# Side-chain preferences of a nanobody against ribosomal protein L7A

A lysine projects from a helix of the large subunit ribosomal protein L7A of Candidatus Fimimonas, offering a binder both a positive charge and a long hydrocarbon stem. This lysine and the surface around it formed the site for a nanobody (VHH) design.

Target sequence: MDNNTERTVVGKKQILRFTKANELKRIRIATDADADYVRAIVSVAKAHNVPVETEDTMEQIAHRYGIDVPCGAVGFLK

Starting nanobody: QVQLQESGGGLVQAGGSLRLSCTTSGLTRSIFYESWFRQAPGEEREFVGAIFIPWGFTDYADSVKGRFTISRDNAKNTFYLQMNSLKTEDTAVYYCAASSKGFIMPPDDYEYWGQGTQVTVSS

Predicted complex (target, then binder):
């Protein structure tokens, strides 16, 4: 299962929505994302038992997933 | 080979303060989160608080929110639990715990545990 070929959603609003709908298998959060942004996502992921991982900066996430701007988080669809 | 060692426990009067330390050694990977738990005799282990390392934000149990603060000194490989306005119900053995793996929420999946330090709060 290759991260670059997986279906994704980006941005806080979409990640929260899909997490609440139990449609994400995991979330990757940028190491340099804003703490309040991260806390909001982690709180909902915790409530829905969605794993959260981190190894990439916002720029690295944007580059890896073809996003034109720095990206604080990406969710991976089931 | 990873070791967590708590220190700073002891006897303190209600209303007082203590700072616990958790020193890490032998790490081969970065710690993603560090947490404190406590356990009083005859009770289940209770979550106290956590710090999420890349971002530095913290989360605390309601019973300690506003009184306890978790912080880190990267240069010393040490985490701190600052405990203020202590109450007799805070009496317990306090454990630090940590994980270098991806997060599992709630934060109760920990790879490494310390051996505990006793905190006793007298009235």
């Amino acid at each position: 299962m290759d991260n670059n070929t997986e279906r994704t959603v980006v941005g806080k609003k979409q990640i929260l929505r899909f997490t609440k709908a139990n449609e994400l298998k995991r979330i990757r959060i940028a190491t340099d994302a804003d703490a309040d942004y991260v806390r909001a996502i982690v709180s909902v992921a915790k409530a829905h038992n969605v794993p959260v991982e981190t190894e990439d900066t916002m720029e690295q996430i944007a580059h890896r997933y073809g996003i034109d701007v720095p990206c604080g988080a990406v969710g991976f669809l089931k | 080979q990873v070791q967590l060692q708590e220190s700073g426990g002891g006897l303190v009067q209600a209303g007082g303060s203590l700072r616990l330390s958790c020193t890490t050694s032998g790490l081969t990977r970065s710690i993603f989160y560090e947490s404190w738990f406590r356990q009083a005799p005859g009770e289940e282990r209770e979550f106290v608080g956590a710090i999420f390392i890349p971002w530095g934000f913290t989360d605390y149990a309601d019973s300690v929110k506003g009184r306890f603060t978790i912080s880190r000194d990267n240069a010393k490989n040490t985490f701190y639990l600052q405990m203020n306005s202590l109450k007799t119900e805070d009496t317990a053995v306090y454990y630090c715990a940590a994980s270098s793996k991806g997060f599992i929420m709630p934060p109760d999946d920990y790879e490494y545990w310390g051996q505990g330090t006793q905190v006793t709060v007298s009235s």

Residues are numbered sequentially along each chain, not by an antibody scheme. All structures and effects came from computational prediction, and none was measured in the laboratory.

In the starting model, the lysine, target K46, formed a salt bridge with binder D59 and lay against binder M105. Binder W55 and F57 covered the target's nearby helical face, while binder F32 and F103 reached a target loop at T54 and V52, respectively. Each variant was built on the current lead and compared with it.

## The helical face and the base of CDR3

F57->W, in CDR2, came out behind the starting design in the prediction. The phenylalanine had rested on target V38, R39 and V42, whereas the tryptophan variant could not be placed reliably. The larger indole may have fitted this stretch of helix poorly.

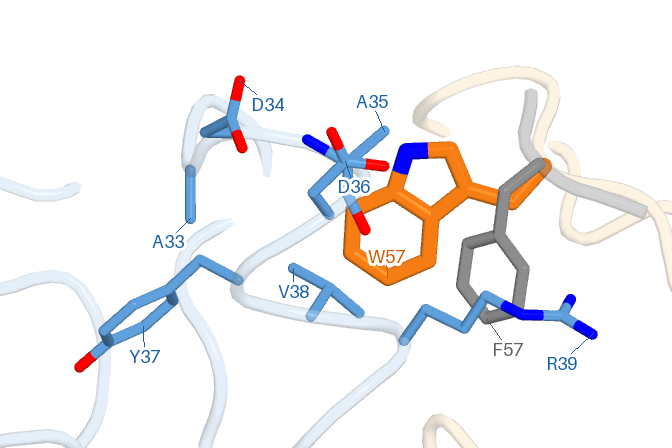
F57->W laid onto the earlier pose near target A35, V38 and R39, with the old side chain gray, the new one orange and target residues blue. In every panel, a dashed line is a polar contact in that particular model; the text goes by what most predictions agree on, which may be fewer bonds.

P106->D, in CDR3, was predicted to boost binding greatly and became the current lead. The proline had only grazed target N49, and the aspartate made no consistent target contact, but the pose shifted. Binder W55 exchanged its hydrogen bond to the backbone of target A30 for one to A33 and left target T54, while binder T58 lost its hydrogen bond to target R39. Binder D59 now lay along target K46, and binder K101 met target E53. The benefit was presumably indirect, perhaps because removing the proline let CDR3 settle differently.

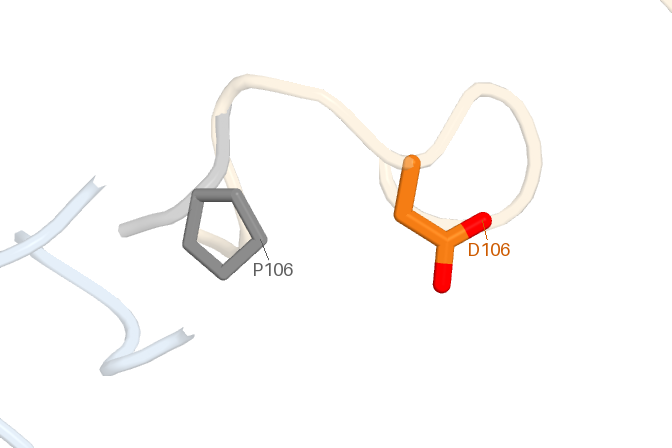
P106->D with the old binder laid onto the new pose, with no target residue near enough to be drawn.

With I104->Y, also in CDR3, computed binding fell sharply. The isoleucine had touched target V52, but the tyrosine lay against target K46. Binder F47 lost K46, and binder F103 moved onto it from target V50 and P51. Despite a new backbone hydrogen bond between binder S100 and target T54, the bulky ring seemed to disrupt the surrounding packing.

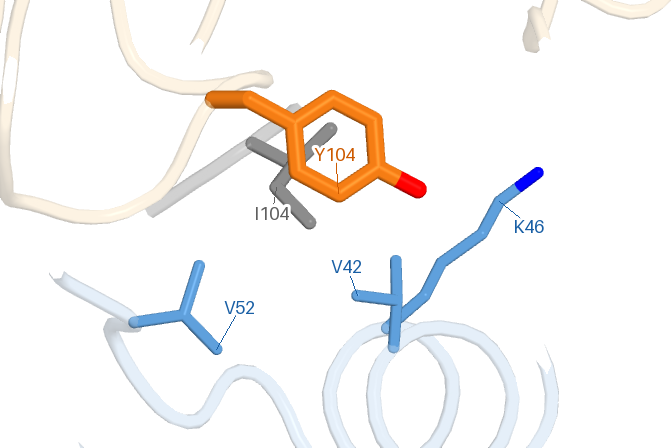
I104->Y with target V42, K46 and V52.

F57->I came out far behind the current lead in the prediction. The CDR2 ring had spanned target V38, R39 and V42, and without it no dependable binding geometry emerged. A short, branched side chain probably could not cover the same surface.

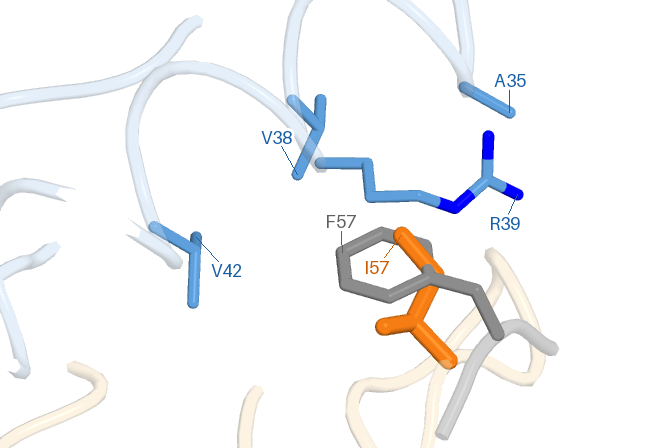
F57->I with target A35, V38, R39 and V42.

M105->L, in CDR3, was predicted to diminish binding severely. Methionine had lain against target K46, and the leucine variant's position on the target was uncertain. Both side chains are hydrophobic, so the difference may lie in methionine's flexible, unbranched reach.

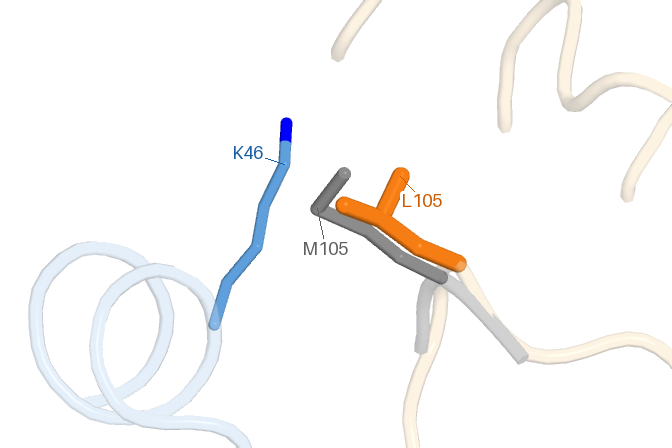
M105->L beside target K46.

## The two target loops and the adjoining helix

Computed binding went up with P54->R, in CDR2, and this variant became the current lead, retaining D106. Proline had made only glancing contact with target T31, in the loop before the helix, whereas arginine settled against it. The longer side chain plausibly added contact at the edge of the site.

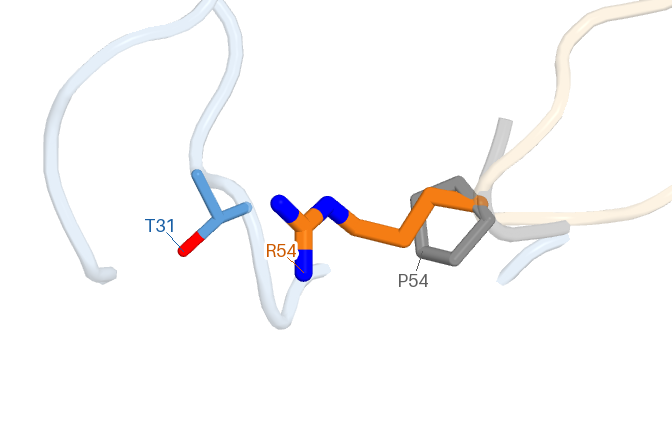
P54->R beside target T31.

F103->Y, in CDR3, left predicted binding essentially unchanged and was not kept. Both rings covered N49, V50 and P51 in the target loop after the helix, although binder I104 lost contact with target K46. The added hydroxyl appeared to be tolerated without offering an advantage.

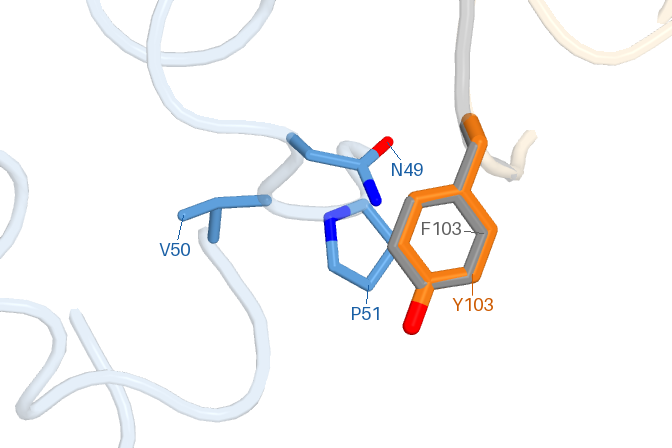
F103->Y with target N49, V50 and P51.

F32->S, in CDR1, sent computed binding steeply down. The phenylalanine had bridged strand residue I29 and loop residues V52, E53 and T54 of the target, and the serine variant had no well-defined placement. A small polar group was unlikely to replace such broad coverage.

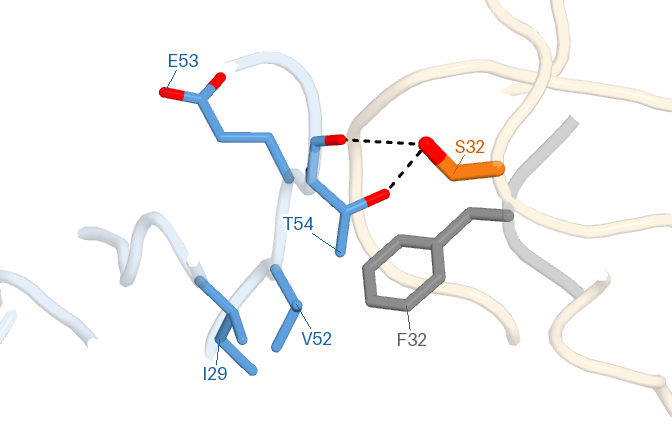
F32->S with target I29, V52, E53 and T54.

K101->T, in CDR3, finished far behind in the prediction. Threonine kept the lysine's contact with target E53 and added a hydrogen bond to the backbone of target V52, but binder F32 lost target I29. That loss, or the removal of a positive charge near the glutamate, may have outweighed the new bond.

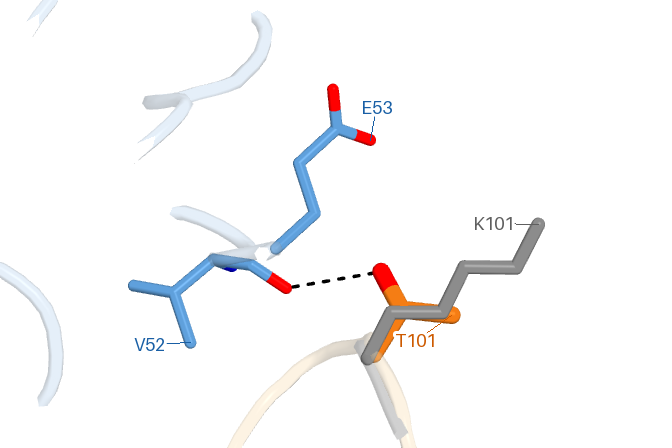
K101->T with target V52 and E53.

F52->G, in CDR2, was predicted to diminish binding greatly. The binder's ring had leaned on target V42, and with glycine the complex could not be modelled with confidence. Removing the side chain probably left a hydrophobic gap and may also have loosened CDR2.

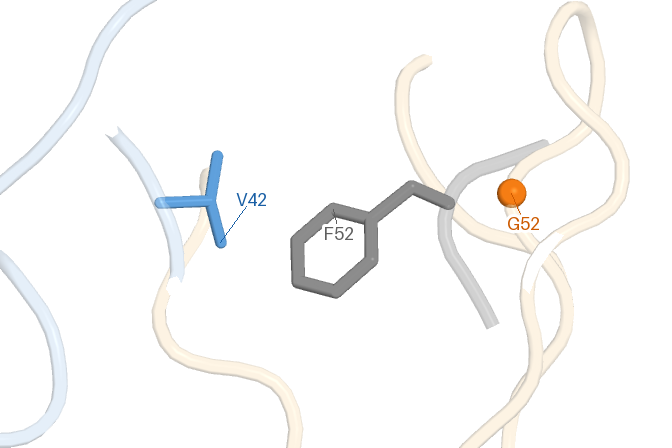
F52->G beside target V42.

## CDR3 between the lysine and the target backbone

I104->Y, now made in the lead carrying R54, came out far behind in the prediction. Isoleucine had linked target K46 and V52, whereas tyrosine turned toward target V42 and K46. Binder F32 lost target I29 and E53, and binder F47 lost K46, which binder F103 now touched. Binder R54 gained a hydrogen bond to the backbone of target T31, but the positive charge of binder K65 came close to that of K46. In both backgrounds, tyrosine gave up V52 and appeared to unsettle its neighbours.

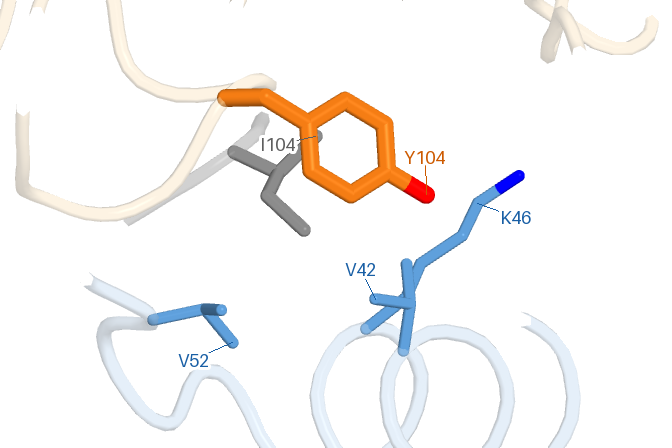
I104->Y in the R54 background, with target V42, K46 and V52.

With G102->R, in CDR3, computed binding dropped heavily. Glycine had formed a backbone-to-backbone hydrogen bond with target V52, and the arginine variant found no reliable arrangement. So close an approach of the two main chains probably left little room for a side chain.

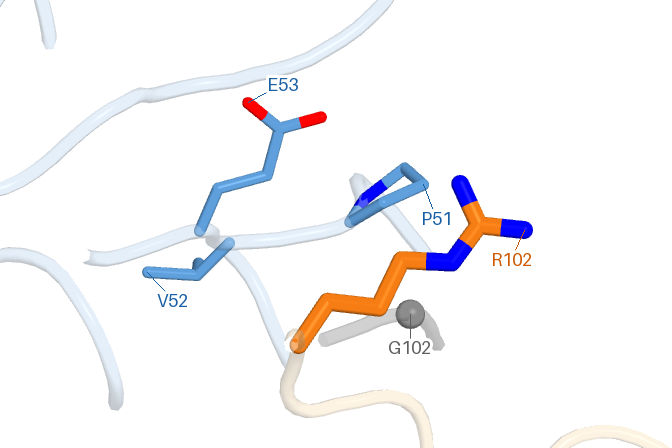
G102->R with target P51, V52 and E53.

G102->L was predicted to diminish binding by a wide margin. Here too, a model with glycine bonded to the backbone of target V52 gave way to an uncertain one. Since charged and hydrophobic replacements fared alike, the position seemed to require glycine's small size or backbone freedom.

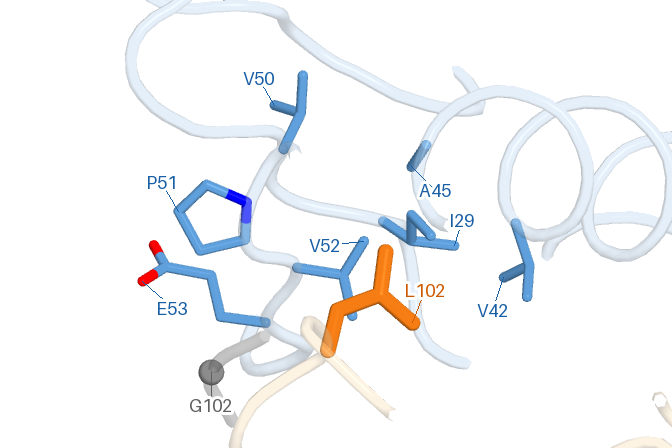
G102->L laid onto the earlier pose, with target I29, V42, P51, V52 and E53 among the residues drawn.

## The helical face and the neighbouring loop

F57->I, repeated in the lead carrying R54, came out behind in the prediction, though less markedly than before. This time the variant could be placed: isoleucine kept target V38 and R39 and touched A35, but lost V42. Together with the tryptophan result, this suggested that phenylalanine's size and shape suited the helix best of the three.

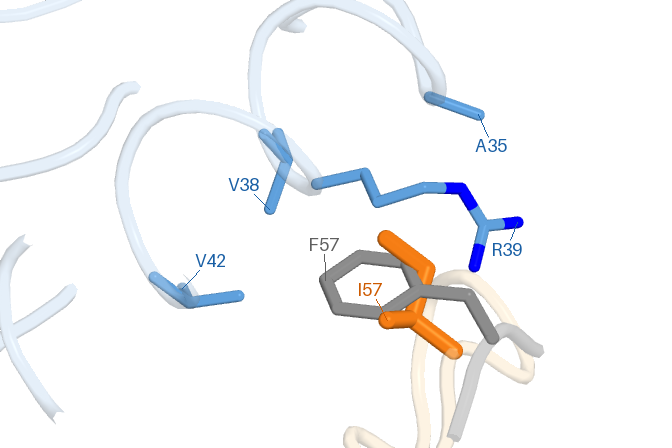
F57->I in the R54 background, with target A35, V38, R39 and V42.

F103->R, in CDR3, was predicted to boost binding and became the current lead, keeping R54 and D106. Arginine retained the ring's contacts with target N49 and P51 but not V50. The position evidently did not need an aromatic residue, although the contacts did not explain the gain.

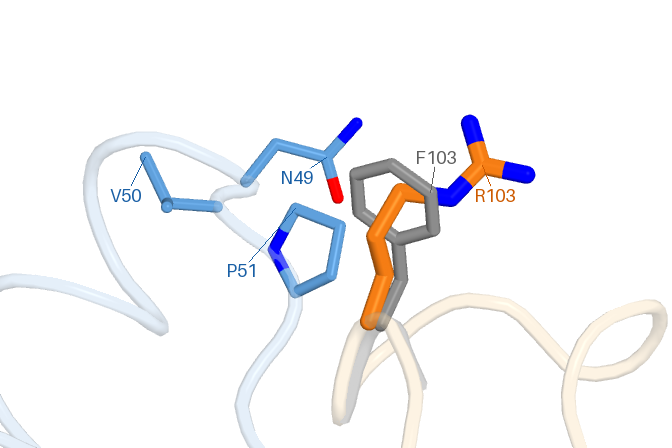
F103->R with target N49, V50 and P51.

Y33->R, in CDR1, lowered computed binding. Tyrosine and arginine alike only brushed target V52. Elsewhere, the backbone of binder S30 gained a hydrogen bond to target T54, binder W55 reached target I29, and binder I104 reached target V42. These gains did not account for the decline, which may have reflected a role for the tyrosine within the nanobody.

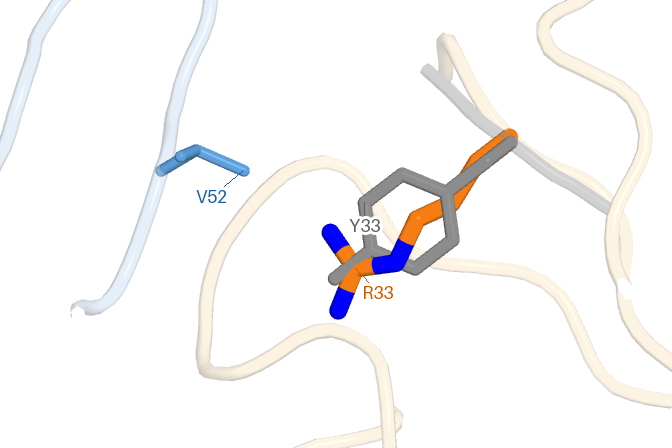
Y33->R beside target V52.

## The resulting interface

The best design overall carried P54->R + F103->R + P106->D. It came out far ahead of the starting nanobody in the prediction, with a confidently modelled interface.

Final nanobody: QVQLQESGGGLVQAGGSLRLSCTTSGLTRSIFYESWFRQAPGEEREFVGAIFIRWGFTDYADSVKGRFTISRDNAKNTFYLQMNSLKTEDTAVYYCAASSKGRIMDPDDYEYWGQGTQVTVSS

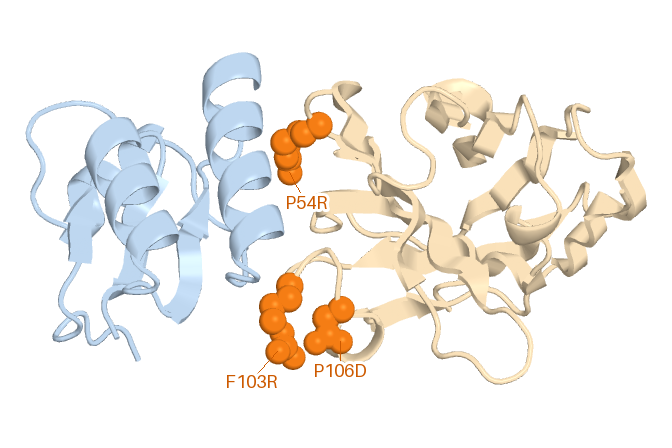
The whole final complex, with the target pale blue, the binder pale orange and side chains that differ from the start as orange spheres.

On the target helix, the predictions favored phenylalanine at binder position 57, across V38, R39 and V42, and at binder position 52, against V42. Binder W55, never varied, covered target T31, A35 and V38 and bonded to the backbone of A33. Target K46 was surrounded by binder F47, I104 and M105, with a salt bridge from D59 and a hydrogen bond from the backbone of Y60. Here the predictions preferred isoleucine at 104 and flexible methionine at 105.

Along the target loop after the helix, they favored a broad ring at binder position 32, glycine at 102 for backbone pairing with target V52, and lysine at 101 beside target E53. The room for improvement lay at the margins: arginine at binder positions 54 and 103, against target T31 and N49/P51 respectively, and aspartate in place of proline at 106.

The predictions argued against stripping the rings from binder positions 32 and 52, resizing 57, adding a side chain at 102, enlarging 104, branching 105, shortening 101 to threonine or placing arginine at 33. New hydrogen bonds did not rescue variants that gave up established hydrophobic packing.